The target is a DUF4105 domain-containing protein from Prevotellaceae.

Target sequence: MKKIKYILFALLLTAATGASAKRIQPAHVYMFGFSASFQDSIIYITDIQDVRGAWMDSKTKFLEGRDHYSYQLKEYFADSLQLQQRVCMTFFATSKKKAERKKEKLLSKYIDKKKKLIYDIRRVSIQDFKFEPVNMSPEQ

Starting minibinder sequence: SEYKERIDNLTKILLDKVGDRREALEIAIANLKKFVEVVEKLAGDTVDGKRQIKQAKSAIEYYKAQL

In silico complex, binder last:
């Protein structure tokens, strides 16, 4: 009985140390979505959202499941707006200021004072679309 | 057919805004080139991104042939 307890404790400790290396869960991941289509002149961009429960690679700091977040936005356009086959991309940062700078830089590509481009820039509010955290816990 | 219909829709939208066919085609090409530039940089490694870049490049050539 006592020896089995120590063995189980040692196994749990070893499993914990072996499993913990790859992912972190920051307190905040600030995300926004962007969508374009070559078939219209509309750019959709979401509000910056504070997504709690998101996971990042501990070494590269890449957002885990980034393509799944982009798929959430793609489904919103398909299901709620009947807009199929739009390109959807997710942007992220662990600081709100960095996320704001990324959003501003992206939008500046479509606000061209040379007037060679005609785009309708449409906001998607958090009331209309909200990112849900993708579960990337170590046990899964 | 659905692909061509969606491409022609862009030209129709732009023609309604500018009222000149050649100018609408030139703006469509410029918008498509911007689409390719942005998607290559930001989503060019995704399956959907690669597919839509290929389609957009084809649409550019289709519009250039109409100038």
């Amino acid at each position: 009985m006592k020896k089995i307890k120590y063995i189980l404790f040692a196994l749990l400790l070893t499993a914990a140390t072996g499993a913990s290396a790859k992912r972190i869960q920051p307190a905040h991941v600030y995300m926004f979505g962007f969508s374009a289509s070559f078939q219209d002149s509309i750019i959709y961009i979401t509000d910056i959202q504070d997504v709690r429960g998101a996971w990042m690679d501990s070494k590269t700091k890449f957002l885990e499941g980034r393509d799944h977040y982009s798929y959430q936005l793609k489904e919103y356009f398909a299901d709620s707006l009947q807009l199929q086959q739009r390109v959807c991309m997710t942007f992220f940062a662990t600081s709100k200021k960095k996320a704001e700078r990324k959003k501003e830089k992206l939008l500046s590509k479509y606000i061209d004072k040379k007037k060679k481009l005609i785009y309708d820039i449409r906001r998607v509010s958090i009331q209309d679309f909200k990112f849900e955290p993708v579960n990337m816990s170590p046990e899964q | 057919s659905e692909y061509k219909e969606r491409i022609d829709n862009l030209t129709k939208i732009l023609l309604d805004k500018v009222g000149d066919r050649r100018e609408a085609l030139e703006i469509a090409i410029a918008n498509l080139k911007k689409f390719v530039e942005v998607v290559e940089k930001l989503a060019g490694d995704t399956v959907d991104g690669k597919r839509q870049i290929k389609q957009a490049k084809s649409a550019i050539e289709y519009y250039k042939a109409q100038l």

All structures and effects on binding here are computed predictions, not measurements.

## Variant 1: F35N+K41E

Problem: On the binder's second helix, Phe35 rests against the target's Ala36, Ser37, Phe38 and Val87, while Lys41 lies near the like charge of target Lys109. Is F35N+K41E bad news for binding?

Solution: Yes, predicted binding suffers, and the starting design remains the running best. The variant cannot be placed reliably on the target, so its contacts are unknown. Losing a large hydrophobic ring may outweigh any relief of charge repulsion, but the two effects cannot be separated.

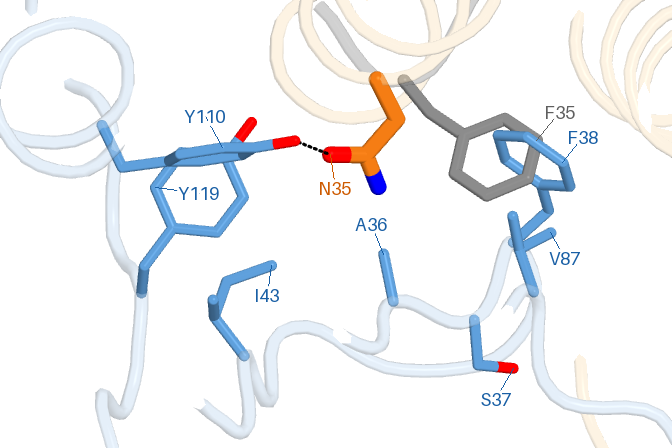
F35N is shown with the old side chain in gray, the new one in orange and target residues, including Ala36, Phe38 and Val87, in blue. The close-ups each come from a single predicted structure, whose polar contacts are dashed; the text counts only contacts that most of the models share.

## Variant 2: Q55W

Problem: Gln55, on the binder's third helix, lies against target Phe38. What's the likely effect of Q55W?

Solution: Likely no real change in binding, so the replacement is not kept. Trp55 still meets Phe38 and also reaches target Gln85. The extra surface of the large ring appears to add little here.

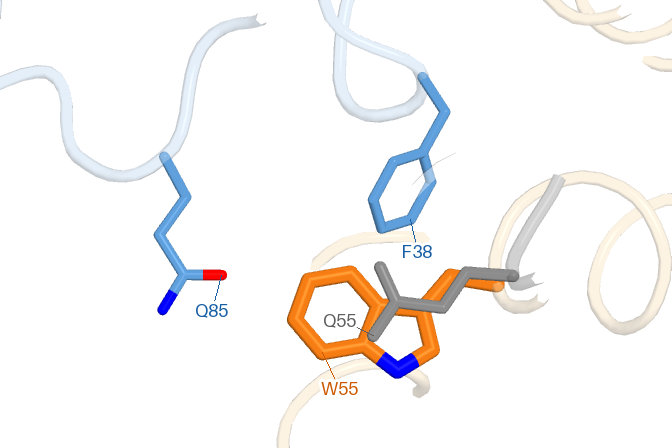
Q55W is shown with target Phe38 and Gln85.

## Variant 3: R6Y+L32W

Problem: Arg6, on the binder's first helix, touches and hydrogen-bonds to target Gln39, while Leu32, on the second, contacts target Phe38. Is this binder improved by R6Y+L32W?

Solution: It appears not; predicted binding worsens greatly, and the pair is dropped. No dependable model of the complex emerges. Tryptophan may crowd Phe38, or tyrosine may fit poorly beside Gln39, but neither replacement can be blamed alone.

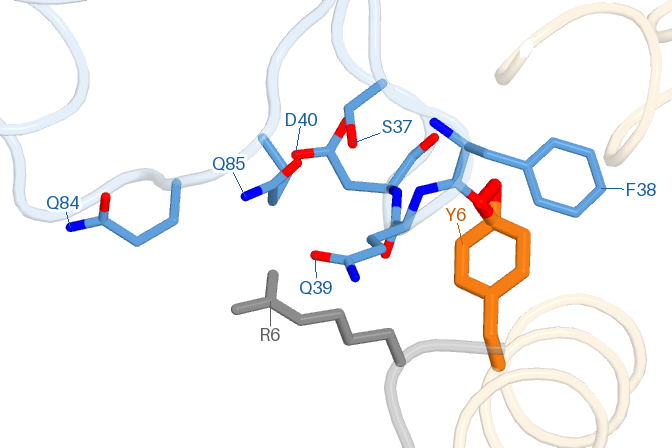
R6Y is shown with target residues including Phe38, Gln39 and Gln85.

## Variant 4: R51Q

Problem: Arg51, on the binder's third helix, makes no lasting contact with the target. Does R51Q spell trouble for binding?

Solution: No, the prediction is neutral, and the running best stands. Gln51 has no consistent partner either, which probably explains the indifference. Elsewhere, binder Lys34 gains a hydrogen bond to the backbone of target Lys109, without evident benefit.

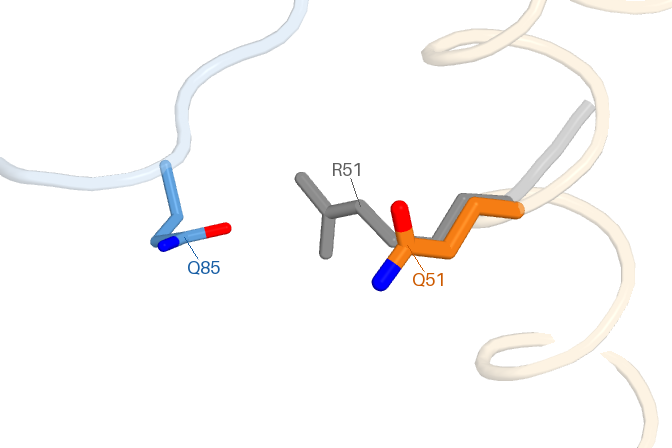
R51Q is shown with target Gln85.

## Variant 5: K34L

Problem: Lys34, on the binder's second helix, leans against target Tyr110 and Leu117. What is K34L likely to do?

Solution: It brings a large predicted gain in binding and becomes the running best. Leu34 sits against target Lys109 and Tyr110. Binder Glu37 forms a salt bridge with that lysine, while binder Lys17 and Ile27 reach target Ile118 and Leu117, respectively. Leucine plausibly suits the aromatic ring and the lysine's hydrocarbon stem, while removing a positive charge from a lysine-rich neighborhood.

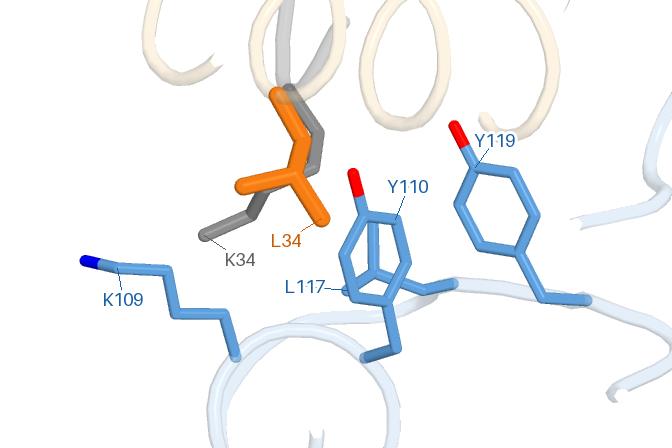
K34L is shown with target Lys109, Tyr110, Leu117 and Tyr119.

## Variant 6: N9H

Problem: Asn9, on the binder's first helix, only grazes target Gln39. Does N9H make a better binder?

Solution: It appears not; predicted binding hardly moves, and Asn9 stays. His9 finds no stable contact. Binder Arg6 and Asn31 gain hydrogen bonds to target Gln39 and Ser41, while binder Leu10 and Ile13 lose touch with target Ser41 and Asp40. These shifts may cancel out.

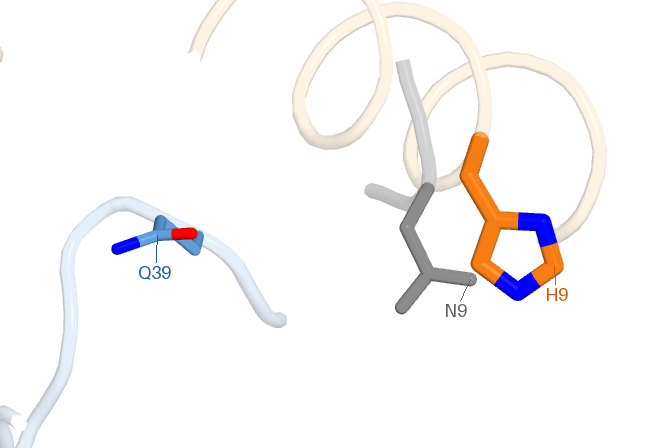
N9H is shown with target Gln39.

## Variant 7: L42Y

Problem: Leu42, on the binder's second helix, covers Met89 and Phe91 on a target strand. Is L42Y bad news for binding?

Solution: No, good news: predicted binding rises, and L42Y joins K34L in the running best. Tyr42 keeps the same partners, and binder Val38 now also touches Met89. The site may favor a side chain that combines packing with a polar tip, though the contacts do not settle the reason.

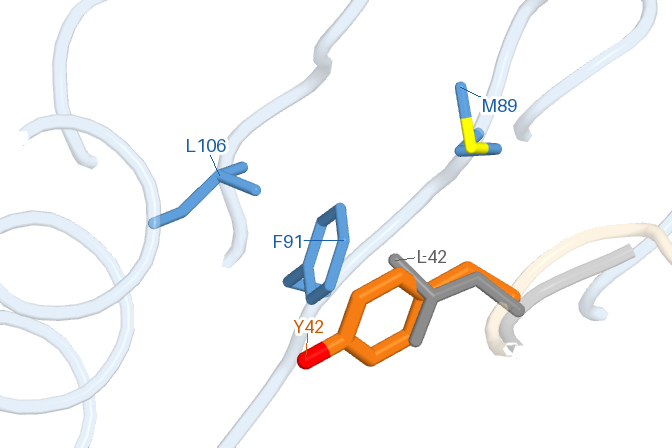
L42Y is shown with target Met89, Phe91 and Leu106.

## Variant 8: Q55L

Problem: Binder Gln55 still rests on target Phe38 in the running best. What effect should we expect from Q55L?

Solution: Expect no real change in binding, so Gln55 is retained. Leu55 touches the same ring. Since neither leucine nor tryptophan improves on glutamine, this position seems to gain little from a more hydrophobic side chain.

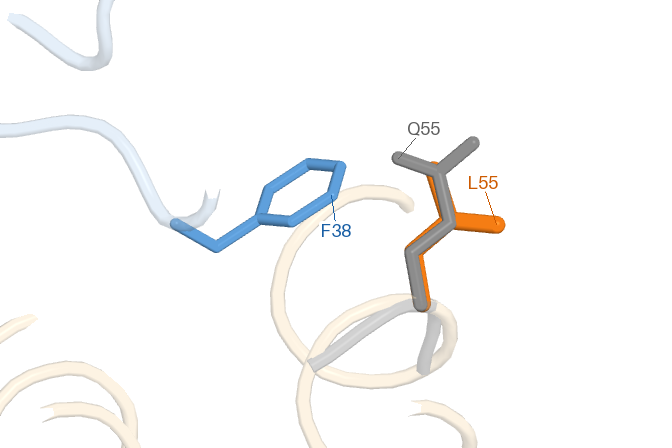
Q55L is shown with target Phe38.

## Variant 9: R6L

Problem: In the running best, Arg6 on the binder's first helix lies along target Gln39. Is the binder improved by R6L?

Solution: Apparently not; the prediction is about the same, and Arg6 stays. Leu6 preserves the Gln39 contact, suggesting that the charge is dispensable in this design. Binder Arg51 and Gln52 gain hydrogen bonds to target Gln85 and the Phe38 backbone, perhaps offsetting some lost packing against target Phe38, Val87 and Met89.

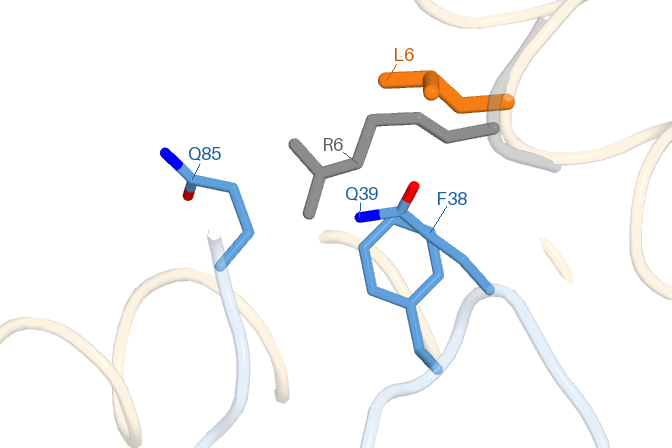
R6L is shown with target Phe38, Gln39 and Gln85.

## Variant 10: F35I

Problem: From the binder's second helix, the ring of Phe35 spans target Ala36, Ser37, Phe38 and Val87. Does F35I hurt binding?

Solution: Yes, predicted binding suffers badly, so Phe35 is kept. Ile35 reaches only Ala36 and Phe38. Binder Val39 also loses target Val87, and new contacts with target Tyr119 do not compensate. Hydrophobicity alone seems insufficient: the shorter, branched isoleucine probably cannot fill the space that the flat ring occupies.

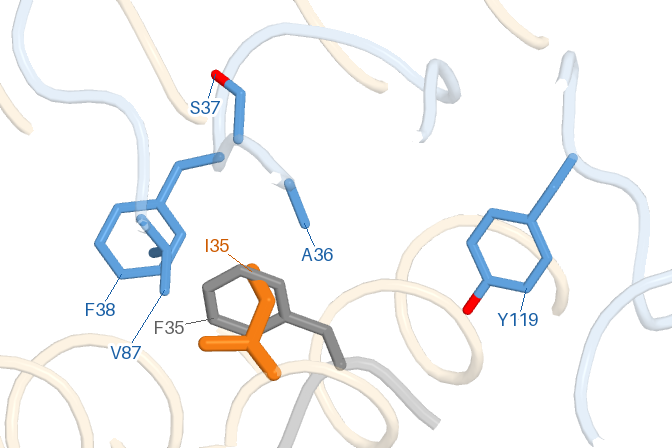
F35I is shown with target Ala36, Ser37, Phe38, Val87 and Tyr119.

## Variant 11: N9S

Problem: Asn9, on the binder's first helix, now hydrogen-bonds to the backbone of target Gln39. What's the likely effect of N9S?

Solution: Binding is predicted to hold level, and the running best is unchanged. Ser9 makes the same bond, while binder Ala56 slips off target Phe38. Histidine is also tolerated here without any such bond, so position 9 probably carries little of the interface.

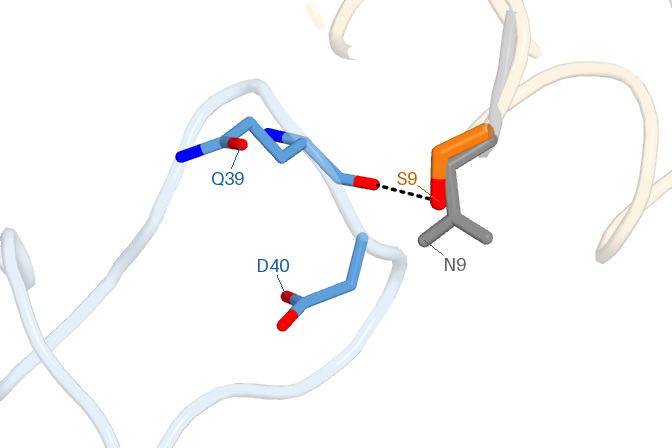
N9S is shown with target Gln39 and Asp40.

## Variant 12: L32T

Problem: Leu32, on the binder's second helix, sits against Phe38 in a target loop. Does L32T improve this binder?

Solution: It appears so; predicted binding strengthens, and L32T enters the running best. Thr32 only brushes Phe38, but binder Ala59 now meets that ring. A smaller side chain may let Phe38 settle closer to the binder's third helix, so giving up a direct contact can benefit the overall fit.

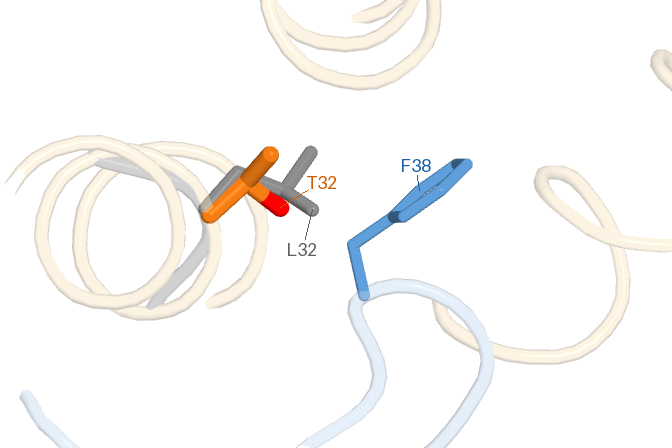
L32T is shown with target Phe38.

## Variant 13: N31V

Problem: Asn31, on the binder's second helix, hydrogen-bonds to the backbone of target Ile118. It also rests against target Tyr119 and bonds to it through its own backbone. Is N31V bad news for binding?

Solution: Yes, modelled binding weakens, and Asn31 stays. Val31 still touches Tyr119 but makes neither hydrogen bond, and binder Leu14 and Ile27 lose contacts along target Lys116 to Ile118. The asparagine amide probably holds this loop in a way that nonpolar valine cannot.

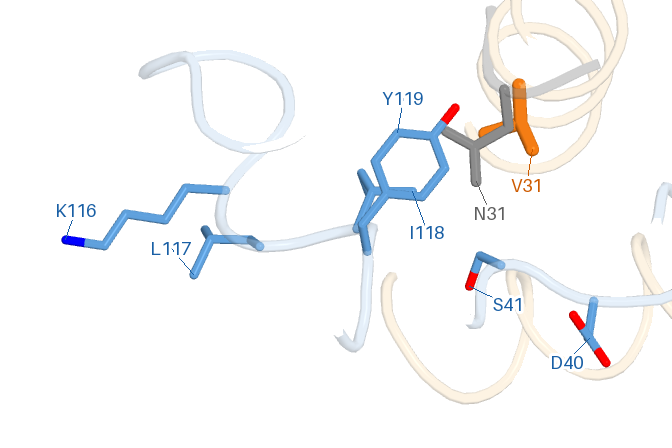
N31V is shown with target residues including Lys116, Leu117, Ile118 and Tyr119.

## Variant 14: I7A+Q52N

Problem: Ile7, on the binder's first helix, contacts target Phe38. Gln52, on its third, touches target Val87 and hydrogen-bonds to the backbone of target Gln85. What is I7A+Q52N likely to do?

Solution: A gain in binding is predicted, and both replacements join the running best. Ala7 scarcely reaches Phe38, and Asn52 keeps Val87 but loses the hydrogen bond. Binder Glu2 now hydrogen-bonds to Gln85, while binder Arg6 bonds to target Ser37 and lies against Phe38. Shorter side chains may let the first helix sit more snugly, though neither replacement can take the credit alone.

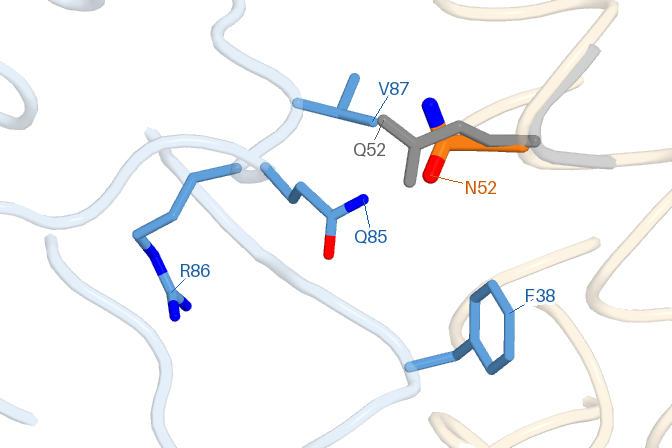
Q52N is shown with target Phe38, Gln85, Arg86 and Val87.

## Variant 15: L10I

Problem: Leu10, on the binder's first helix, lies across target Gln39, Asp40 and Ser41, and its backbone hydrogen-bonds to that of Gln39. Is this binder improved by L10I?

Solution: It appears not; predicted binding worsens, and Leu10 is retained. Ile10 loses Ser41 and the backbone bond, and the contacts just gained by binder Glu2 and Arg6 disappear. Isoleucine matches leucine in size but branches closer to the backbone, which may disturb how the helix meets the loop.

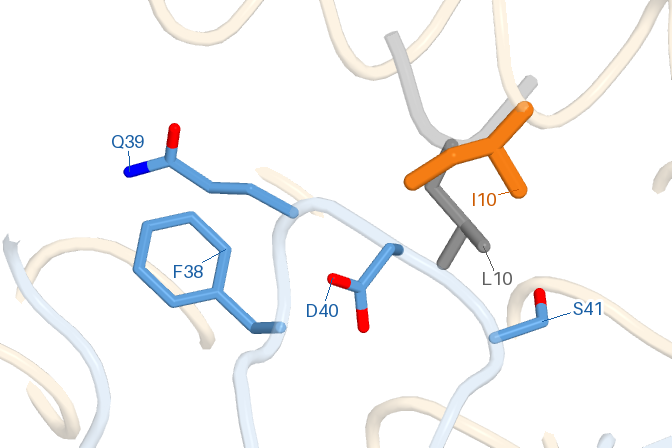
L10I is shown with target Phe38, Gln39, Asp40 and Ser41.

## Variant 16: A56F

Problem: Ala56, on the binder's third helix, touches target Phe38. Does A56F spell trouble for binding?

Solution: Yes, predicted binding falls sharply, and the replacement is discarded. Phe56 still contacts Phe38, but the first helix's hydrogen bonds rearrange: binder Glu2 loses target Gln85, and binder Arg6 trades target Ser37 and Gln39 for Gln85. The added ring probably crowds the space that Phe38 needs.

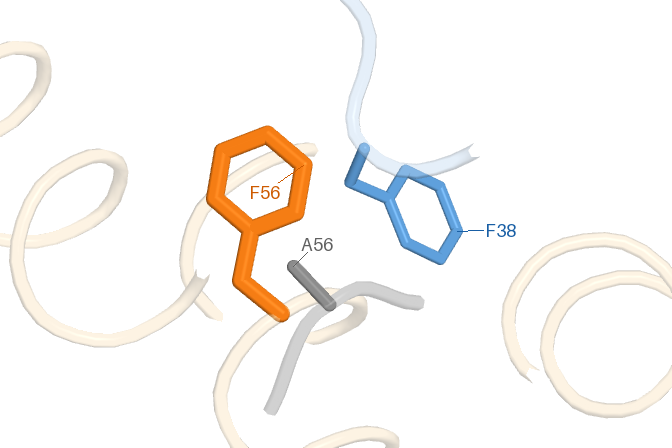
A56F is shown with target Phe38.

## Variant 17: Y42D

Problem: Tyr42, on the binder's second helix, lies over target Met89 and Phe91. What's the likely effect of Y42D?

Solution: No real change in binding is predicted, so Tyr42 stays. Asp42 touches both residues and adds a salt bridge to target Arg66, while binder Glu37 loses its bridge to target Lys115. An aromatic ring seems unnecessary here, perhaps because the new charge pairing makes up for the smaller surface.

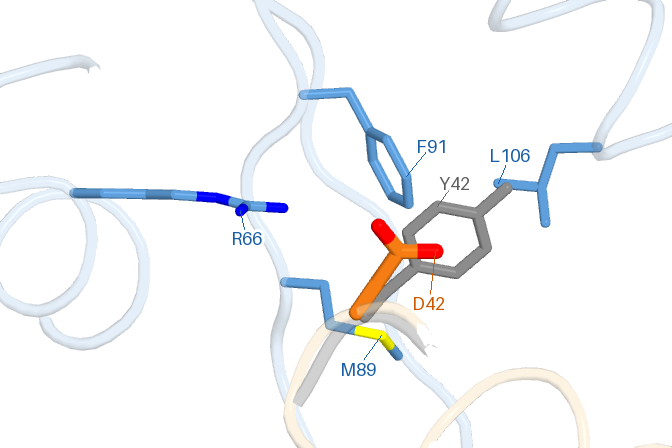
Y42D is shown with target Arg66, Met89, Phe91 and Leu106.

## What the predictions favor

The best design overall is variant 14, which carries I7A+L32T+K34L+L42Y+Q52N. Its interface is modelled with confidence, and it is predicted to bind far better than the start.

Final sequence: SEYKERADNLTKILLDKVGDRREALEIAIANTKLFVEVVEKYAGDTVDGKRNIKQAKSAIEYYKAQL

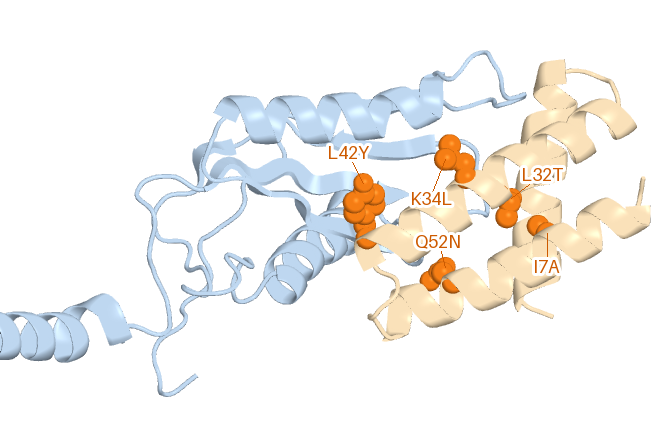
The final complex is shown with the target in pale blue, the binder in pale orange and the side chains that differ from the start as orange spheres.

The predictions favor a binder that surrounds target Phe38 while leaving it room. That means phenylalanine at binder position 35, reaching across to target Val87, with small side chains nearby: threonine at 32 and alanine at 56. Alanine at 7 and asparagine at 52 are favored as a pair. Along the target's loops, binder Leu10 suits the stretch from Gln39 to Ser41, and binder Asn31 supplies a hydrogen bond to the Ile118 backbone.

Facing target Lys109 and Tyr110, binder position 34 does much better with leucine than with lysine. Over target Met89 and Phe91, position 42 prefers tyrosine to leucine, and aspartate serves about as well as tyrosine. Binder positions 9, 51 and 55 are indifferent to the replacements tried, and position 6 tolerates leucine in the design where it is tested.

The predictions argue against a bulky ring at binder position 56, a smaller side chain at 35, isoleucine at 10, valine at 31 and the combination of large aromatics at 6 and 32.